The binder, an antibody Fv, covered a patch of strands and loops on the ferredoxin subunit of anthranilate 1,2-dioxygenase from Planctomycetota. The strands offered aromatic and polar side chains, while a neighbouring loop ran from small residues into a lysine, a proline and a methionine.

Target sequence: MAWTRVCESHMLPEGSSHEVLVGSDVLAIFRHQGVLYAIDGICMHQGGPLARGKLMDGTVTCPWHGWQYDLRTGCNAATCKPMLKTYPIQESDGIIEVDLAGAS

Starting design: VH: EVQLVQSGAEVKKPGESLRISCKGSGYTSDFYIFEWVRQMPGKGLEWMGDIKTYWLGKTYSPSFQGHVTISADKSISTAYLQWSSLKASDTAMYYCARRQYLKGELKQYWGQGTLVTVSS VL: DIVMTQTPLSLPVTPGEPASISCKSSQSLLLDEDDDYALTWYLQKPGQSPQLLIYWGSYRASGVPDRFSGSGSGTDFTLKISRVEAEDVGVYYCQNALERPHTFGQGTKLEIK

Backbone model:
């Protein structure tokens, strides 16, 4: 486990998203329905920023061409094909952390 | 092995409501999609819409938006297709399918179909 | 909506001979860098529900005989049966799996002549 601090809890309110750089990896983090999620931040289609995508019912829609991903699994929400890594994410003492080594 | 069991055939009149069901069995998964497909007598397959089971987010084909409602009850692994006001043109076979990525491959299972007849 | 066009619509075949069905989409179905395509093939045997044959352009579903194969790229896809058997009769459909609505082709009825 290699927990890395990515932001303070107050910076990620309910329904919001944030693009973070962890080492050389670009991630998107979300607070959705009271739960934190972390996925690869770059759309597999043409590189759109998923942290700026529309989030509805656990699905993020890339703002460039509308490709959709499930936040829990990182799969493409149309084909079910695994596409994005997901990362363990936690919150304690007002700090949000991500574990890159725990990517799945 | 996953089996999808659909509710029985229905005979209805125009304007009546109807809900048909599709129950899964013999499987476990964190994420899968139920889909509904219409086949009018003597015709091909038409995608009606789907629902993602965990989030219950749904999408409709434009041809069916506003005419049908797709829903699910994940506690009993059941998806539903519902009409508030049937038309004679709704006479068709209705299939459900379940799609998921599992153990390195895409799995899809189909129900046996529910025949809906709407006549005056 | 993506339009899926199948040819032929009717395909009489002698048992033991090969069969080939074409499916064309109105836009590219390219899914990712691995050249997977969001194209699905089904068989609906007489009186039965559809069954999955091929997914993502070329992957054979579990339990499907290896005489079935899918190929193609971009907008042009082919389902091949290397040696048709009597149990292969039915209607074959292609389907767009790239985006909703997941439209079907018109179907190709394969029958023994």
């Amino acid at each position: 486990m290699a927990w890395t601090r990515v932001c303070e809890s107050h910076m990620l309110p309910e329904g919001s998203s944030h693009e973070v750089l962890v080492g050389s990896d670009v991630l998107a983090i979300f607070r959705h329905q009271g739960v934190l999620y972390a996925i690869d931040g770059i759309c597999m289609h043409q590189g759109g920023p998923l942290a700026r995508g529309k989030l509805m019912d656990g699905t993020v829609t890339c703002p460039w061409h509308g490709w959709q991903y499930d936040l829990r699994t990182g799969c493409n929400a149309a084909t079910c094909k695994p596409m994005l890594k997901t990362y363990p994410i936690q919150e304690s003492d007002g700090i949000i952390e991500v574990d890159l080594a725990g990517a799945s | 092995e996953v089996q999808l069991v659909q509710s029985g055939a229905e005979v209805k009149k125009p304007g009546e409501s109807l809900r048909i069901s599709c129950k899964g069995s013999g499987y476990t998964s964190d994420f899968y999609i139920f889909e509904w497909v219409r086949q009018m007598p003597g015709k091909g397959l038409e995608w009606m819409g789907d629902i993602k089971t965990y989030w219950l987010g749904k999408t409709y084909s434009p041809s069916f938006q506003g005419h049908v409602t797709i829903s699910a009850d994940k506690s009993i692994s059941t998806a539903y297709l519902q009409w508030s006001s049937l038309k004679a043109s709704d006479t068709a076979m209705y299939y459900c399918a379940r799609r998921q990525y599992l153990k390195g491959e895409l799995k899809q299972y189909w129900g046996q179909g529910t025949l809906v007849t709407v006549s005056s | 909506d993506i339009v899926m066009t199948q040819t032929p619509l009717s395909l009489p075949v002698t048992p033991g001979e090969p069969a080939s069905i074409s499916c064309k989409s109105s836009q590219s179905l390219l899914l990712d860098e691995d050249d997977d395509y969001a194209l699905t093939w089904y068989l609906q045997k007489p009186g039965q529900s559809p069954q999955l044959l091929i997914y993502w352009g070329s992957y054979r579903a579990s339990g499907v005989p290896d005489r079935f194969s899918g190929s193609g790229s971009g907008t042009d896809f082919t389902l091949k049966i290397s040696r048709v058997e009597a149990e292969d009769v039915g209607v074959y459909y292609c389907q767009n799996a790239l985006e909703r609505p997941h439209t079907f082709g018109q179907g190709t009825k394969l029958e023994i002549k």

All structures and changes in binding described here were computed by a model, not measured. Binder residues carry a VH or VL label, and numbering runs sequentially along each chain rather than by an antibody scheme. Each round applied its swaps to the running best, initially the starting design.

## Round 1: VH D30Y, Y54R, G57S and VL R100Q

VH Y54 lay against target R72, which VH D30 grazed, and VH G57 just reached target D57. VL R100 hydrogen-bonded to the backbone of target A77. Swapping all four brought a large predicted loss. The model could not place the variant reliably, so no swap could be singled out, though an arginine facing target R72 may have been repelled.

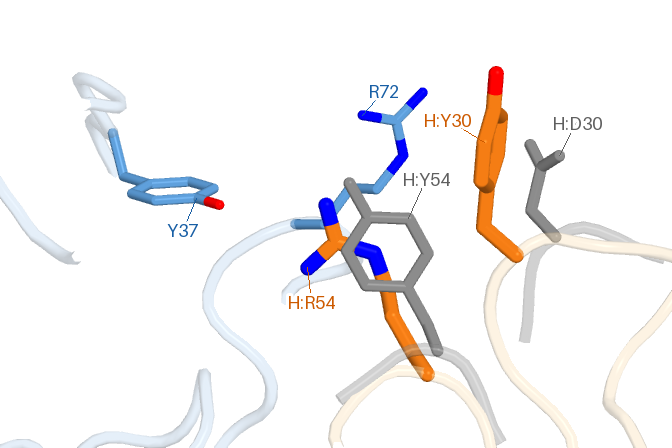
VH Y54R and D30Y near target Y37 and R72, with old side chains gray, new ones orange and target residues blue. The close-ups each come from a single predicted structure, whose polar contacts are dashed; the text goes by what most predictions agree on, which may be fewer bonds.

## Round 2: VH Y54W, L106I and VL L31R, D36Q

Besides VH Y54 at target R72, this round changed VH L106, which brushed target T79 and C80; VL L31, nestled against target W67, T79 and M83; and VL D36, salt-bridged to target K81. Predicted affinity fell steeply, and no dependable complex emerged. Putting a charge on a largely nonpolar patch while removing a partner of target K81 was a plausible cause.

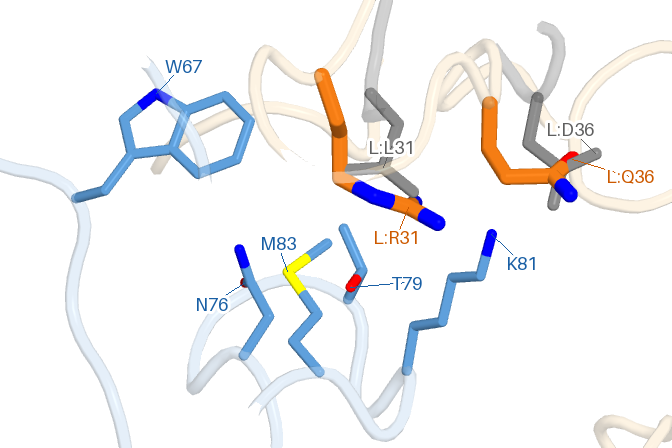
VL L31R and D36Q, overlaid on the earlier design's pose, with target W67, T79, K81 and M83.

## Round 3: VH Y54H and VL L31M, A38S, R100H

These swaps replaced VH Y54 at target R72, VL L31 on the nonpolar patch, VL R100 at the target A77 backbone, and VL A38, which skimmed target T79. The variant was predicted to bind far worse. Its position on the target was uncertain, leaving no contacts to explain the result.

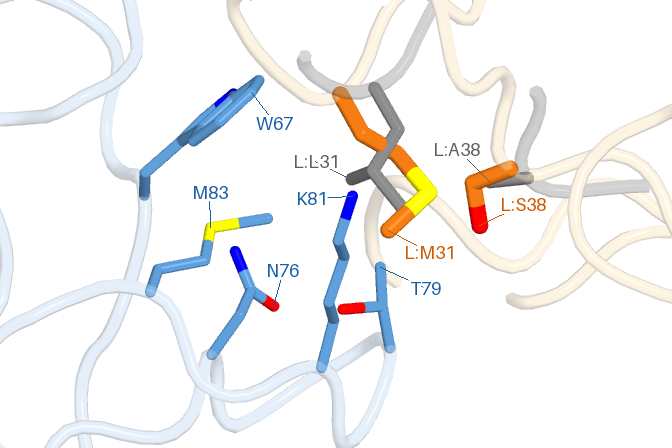
VL L31M and A38S beside target W67, T79, K81 and M83.

## Round 4: VL E99Q

VL E99, in CDR-L3, had no consistent contact with the target. Changing it to glutamine was predicted to be beneficial, and the variant became the running best. The new amide only grazed target A78, so the gain may have come from removing a negative charge at the edge of the interface.

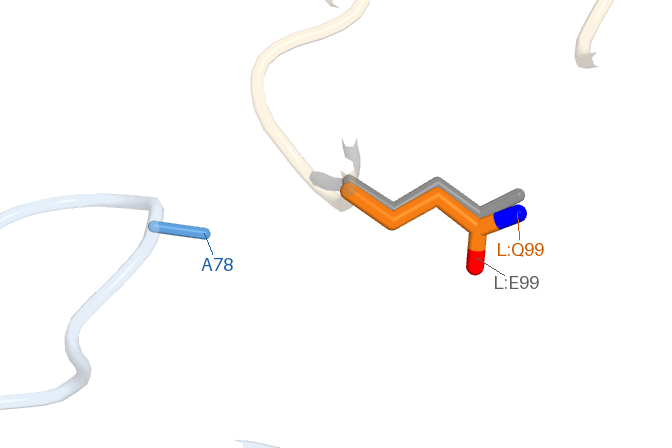
VL E99Q beside target A78.

## Round 5: VH R99G, Y101D and VL D36W, H102I

All four old residues met the same target loop: VH R99 hydrogen-bonded to the A78 backbone, VH Y101 covered C80 and P82, VL D36 paired with K81, and VL H102 rested on A78. By the model, the variant was far less likely to bind. It had no reliable pose, probably because so much of the hold on that loop was altered at once.

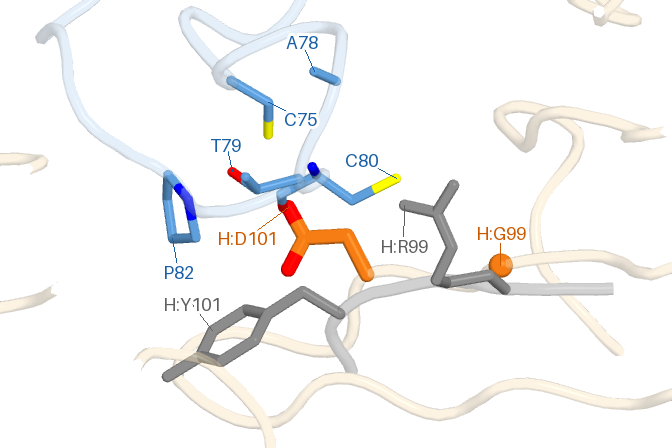
VH Y101D and R99G with target A78, T79, C80 and P82.

## Round 6: VH Y54A

Alanine replaced the CDR-H2 tyrosine that leaned on target R72, and predicted affinity fell. VH A54 scarcely reached the arginine, while neighbouring VH W55 lost its contact with target Y37 and its hydrogen bond to target D70. The tyrosine ring probably gave the arginine a broad face to lie on and helped position the tryptophan.

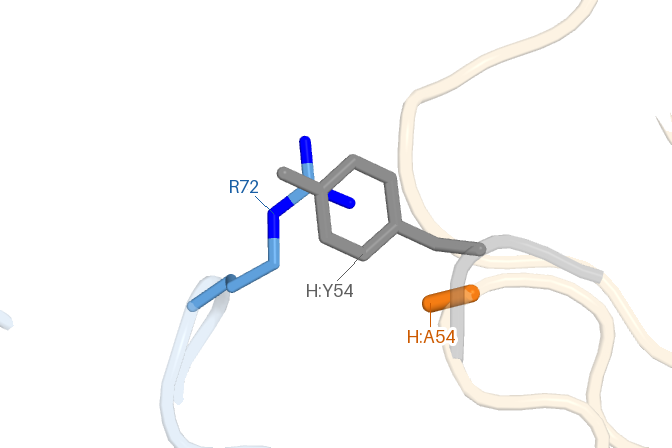
VH Y54A beside target R72.

## Round 7: VH Y54F, G57L and VL L30F, D34N

VH Y54 sat against target R72, while VH G57, VL L30 and VL D34 made only glancing contact with target D57, W67 and K81, respectively. Together the swaps were predicted to be strongly deleterious. VH F54 still lay on target R72, VH L57 now pressed against target D57, and the new VL residues stayed peripheral. VH F31 lost contact with target A77, but these modest changes did not explain so large a drop.

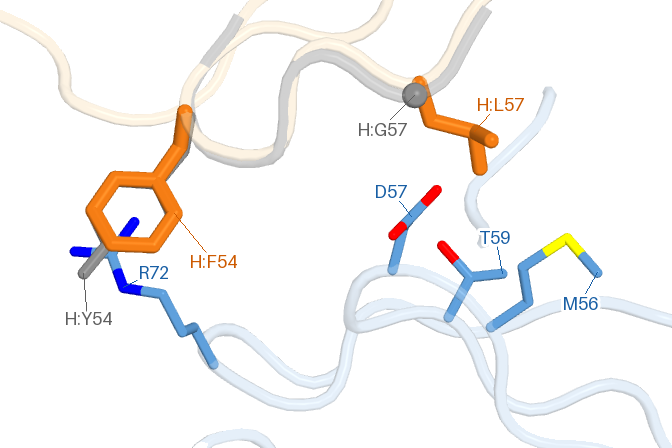
VH G57L and Y54F with target M56, D57, T59 and R72.

## Round 8: VL L98V

VL L98, in CDR-L3, rested against target W67. With valine there, the design was predicted to bind worse. The shorter side chain made no lasting contact, although VH I33 picked up one with target A78. Leucine's extra length was probably needed to reach the indole ring.

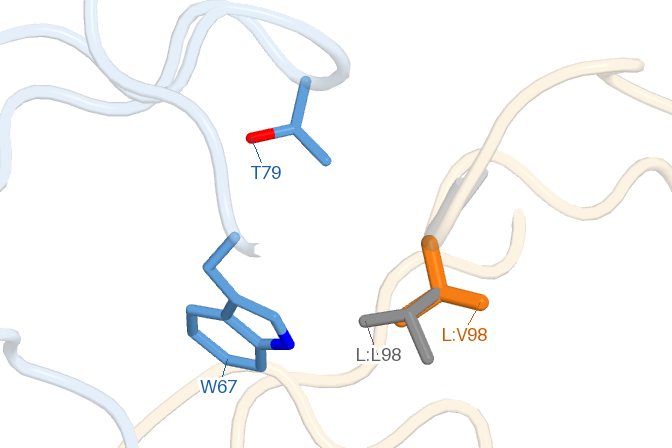
VL L98V with target W67 and T79.

## Round 9: VH D30P

Proline replaced a CDR-H1 aspartate that only brushed target R72. The swap was predicted to be neutral and was not kept. The backbone of VH P30 hydrogen-bonded to target R72, which suggested that the main chain mattered more here than the side chain.

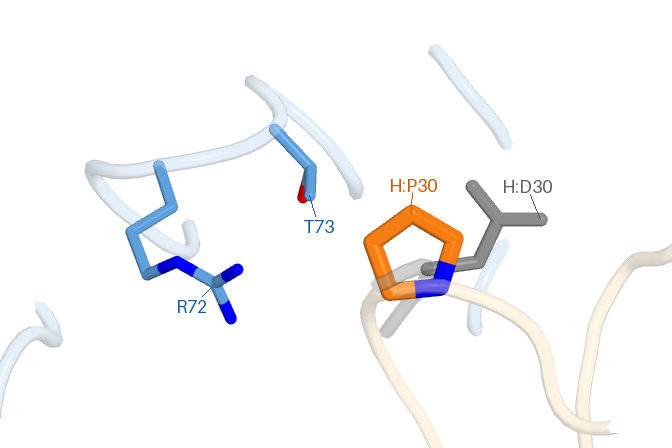
VH D30P beside target R72 and T73.

## Round 10: VH K52A

VH K52, in CDR-H2, had hydrogen-bonded to target T59 in the starting design but only grazed it in the running best. Trimming it to alanine gave a predicted loss. VH A52 had no stable contact, while VL R100 gained a hydrogen bond to target Q68. The lysine's length or charge may have suited this region, which included the acidic target D57 and D70.

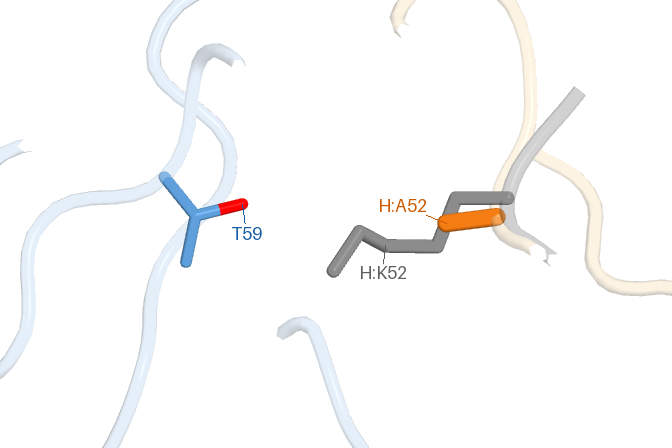
VH K52A beside target T59.

## Round 11: VH W55N

VH W55 spread from CDR-H2 across target H32, Q33, Y37, D57 and G58 and hydrogen-bonded to target D70. With asparagine in its place, predicted affinity fell sharply. The model found no convincing bound arrangement. A small amide can donate a hydrogen bond, but presumably could not replace the indole's broad surface.

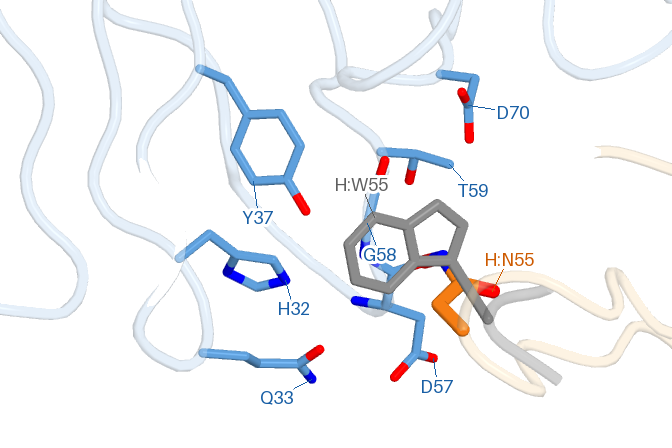
VH W55N among target H32, Q33, Y37, D57, G58 and D70.

## Round 12: VL R100L

Leucine replaced the CDR-L3 arginine that hydrogen-bonded to the backbone of target A77. The result was a large predicted loss. VL L100 made no steady contact, and new contacts from VL D32, D36 and W56 to target M83, K81 and T79, respectively, did not compensate. The site seemed to call for a long hydrogen-bond donor able to reach the target backbone.

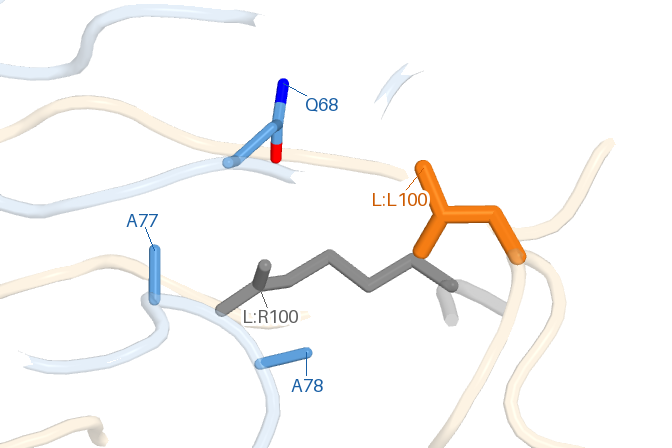
VL R100L with target Q68, A77 and A78.

## Round 13: VH K52F, Y54P and VL A97V, R100F

VH K52 had lightly touched target T59, as VL A97 had target A78 and T79. VH Y54 lay on target R72, and VL R100 bonded to the target A77 backbone. The four swaps left the design much less likely to bind, by the model, and without a trustworthy pose. Replacing VH K52, VH Y54 or VL R100 had each been costly alone, so the result said little about VL A97V.

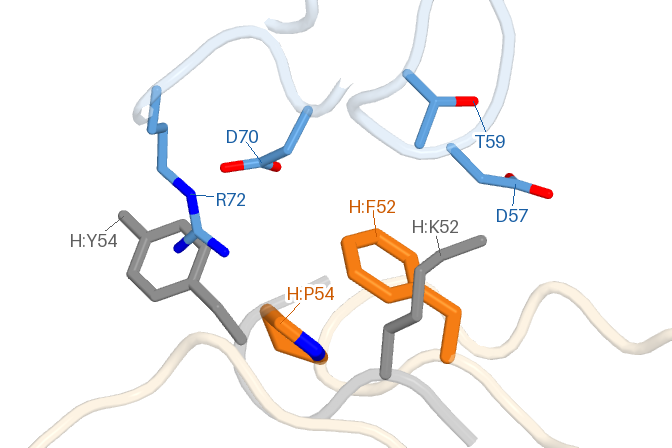
VH K52F and Y54P with target D57, T59, D70 and R72.

## Round 14: VH K52R, K58T, R99M and VL A97I

VH K52 grazed target T59, and VH K58 had no regular contact. In CDR-H3, VH R99 hydrogen-bonded to the target A78 backbone, while VL A97 just reached target A78 and T79. This combination was predicted to bind better and became the running best.

VH M99 settled against target T79 and C80, VL I97 met target T79, and VL R100 added a hydrogen bond to target Q68. VH R52 stayed marginal and VH T58 stayed out of contact. Closer nonpolar packing around the target loop may have outweighed the lost backbone bond, although no swap was tested alone.

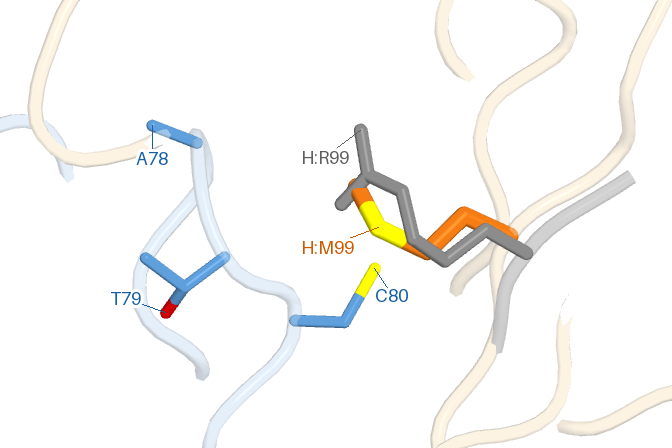
VH R99M with target A78, T79 and C80.

## Round 15: VH Y54V

Valine took the place of the tyrosine lying against target R72. The swap was predicted to be deleterious. VH V54 still contacted the arginine, but VH W55 lost its hydrogen bond to target D70. As with alanine, a smaller aliphatic group seemed a poor substitute for the flat ring.

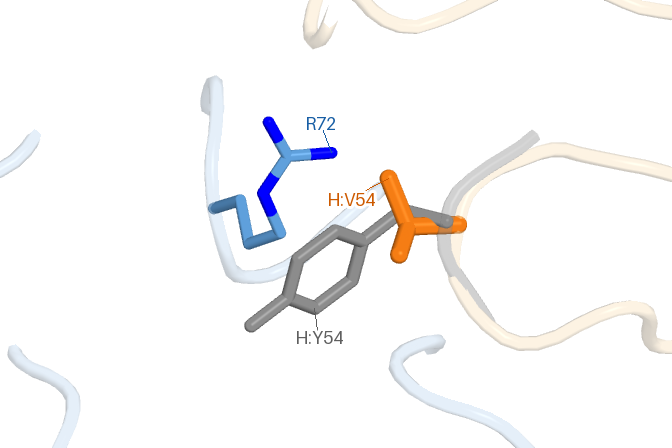
VH Y54V beside target R72.

## Round 16: VH F34I

VH F34, in CDR-H1, made no sustained contact with the target. Isoleucine there brought a predicted gain and was carried forward. It did not contact the target either, but VH I33 now reached target A78 and VL H102 hydrogen-bonded to that residue's backbone. The effect was probably indirect, through repacking beneath the loops. VH W55 again lost its bond to target D70, so that loss alone was unlikely to explain rounds 6 and 15.

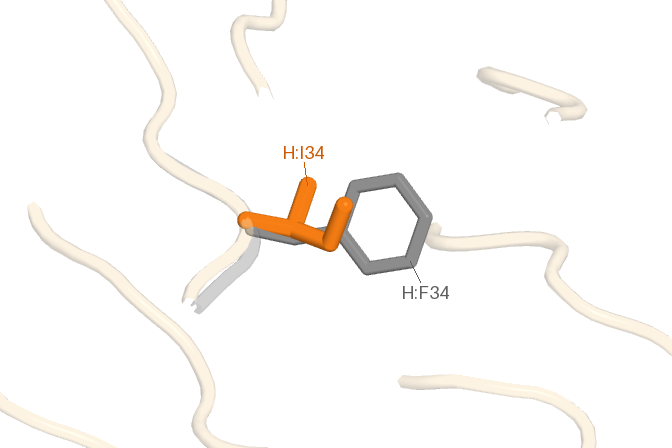
VH F34I, with no target residue near enough to be drawn.

## What the predictions favored

The overall best design combined VH F34I, K52R, K58T and R99M with VL A97I and E99Q. It was predicted to bind far better than the start, with a confidently modelled interface.

Final design: VH: EVQLVQSGAEVKKPGESLRISCKGSGYTSDFYIIEWVRQMPGKGLEWMGDIRTYWLGTTYSPSFQGHVTISADKSISTAYLQWSSLKASDTAMYYCARMQYLKGELKQYWGQGTLVTVSS VL: DIVMTQTPLSLPVTPGEPASISCKSSQSLLLDEDDDYALTWYLQKPGQSPQLLIYWGSYRASGVPDRFSGSGSGTDFTLKISRVEAEDVGVYYCQNILQRPHTFGQGTKLEIK

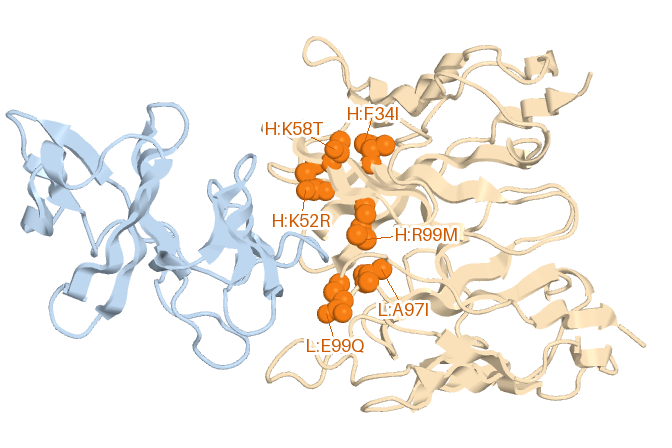
The whole final complex, with the target pale blue, the binder pale orange and side chains that differ from the start as orange spheres.

Single swaps showed the strongest predicted preferences for a broad aromatic at VH W55, over target H32, Q33, Y37, D57 and G58, and a long hydrogen-bond donor at VL R100, reaching target Q68 and the A77 backbone. The predictions also favored the ring of VH Y54 against target R72, the reach of VL L98 to target W67, and apparently a long basic residue at VH position 52.

Other preferences rested on modelled contacts and grouped swaps. Target A77 to M83 was best matched by mostly nonpolar side chains (VH F31, I33, M99 and Y101, and VL L31, W56 and I97), with VL H102 at target A78 and the acidic VL D32 and D36 at target K81. Outside the main contacts, the model preferred neutral glutamine at VL position 99 and isoleucine at VH position 34. It disfavored shrinking VH K52, Y54 or W55 or VL L98, making VL R100 nonpolar, and most attempts to replace several established contacts at once.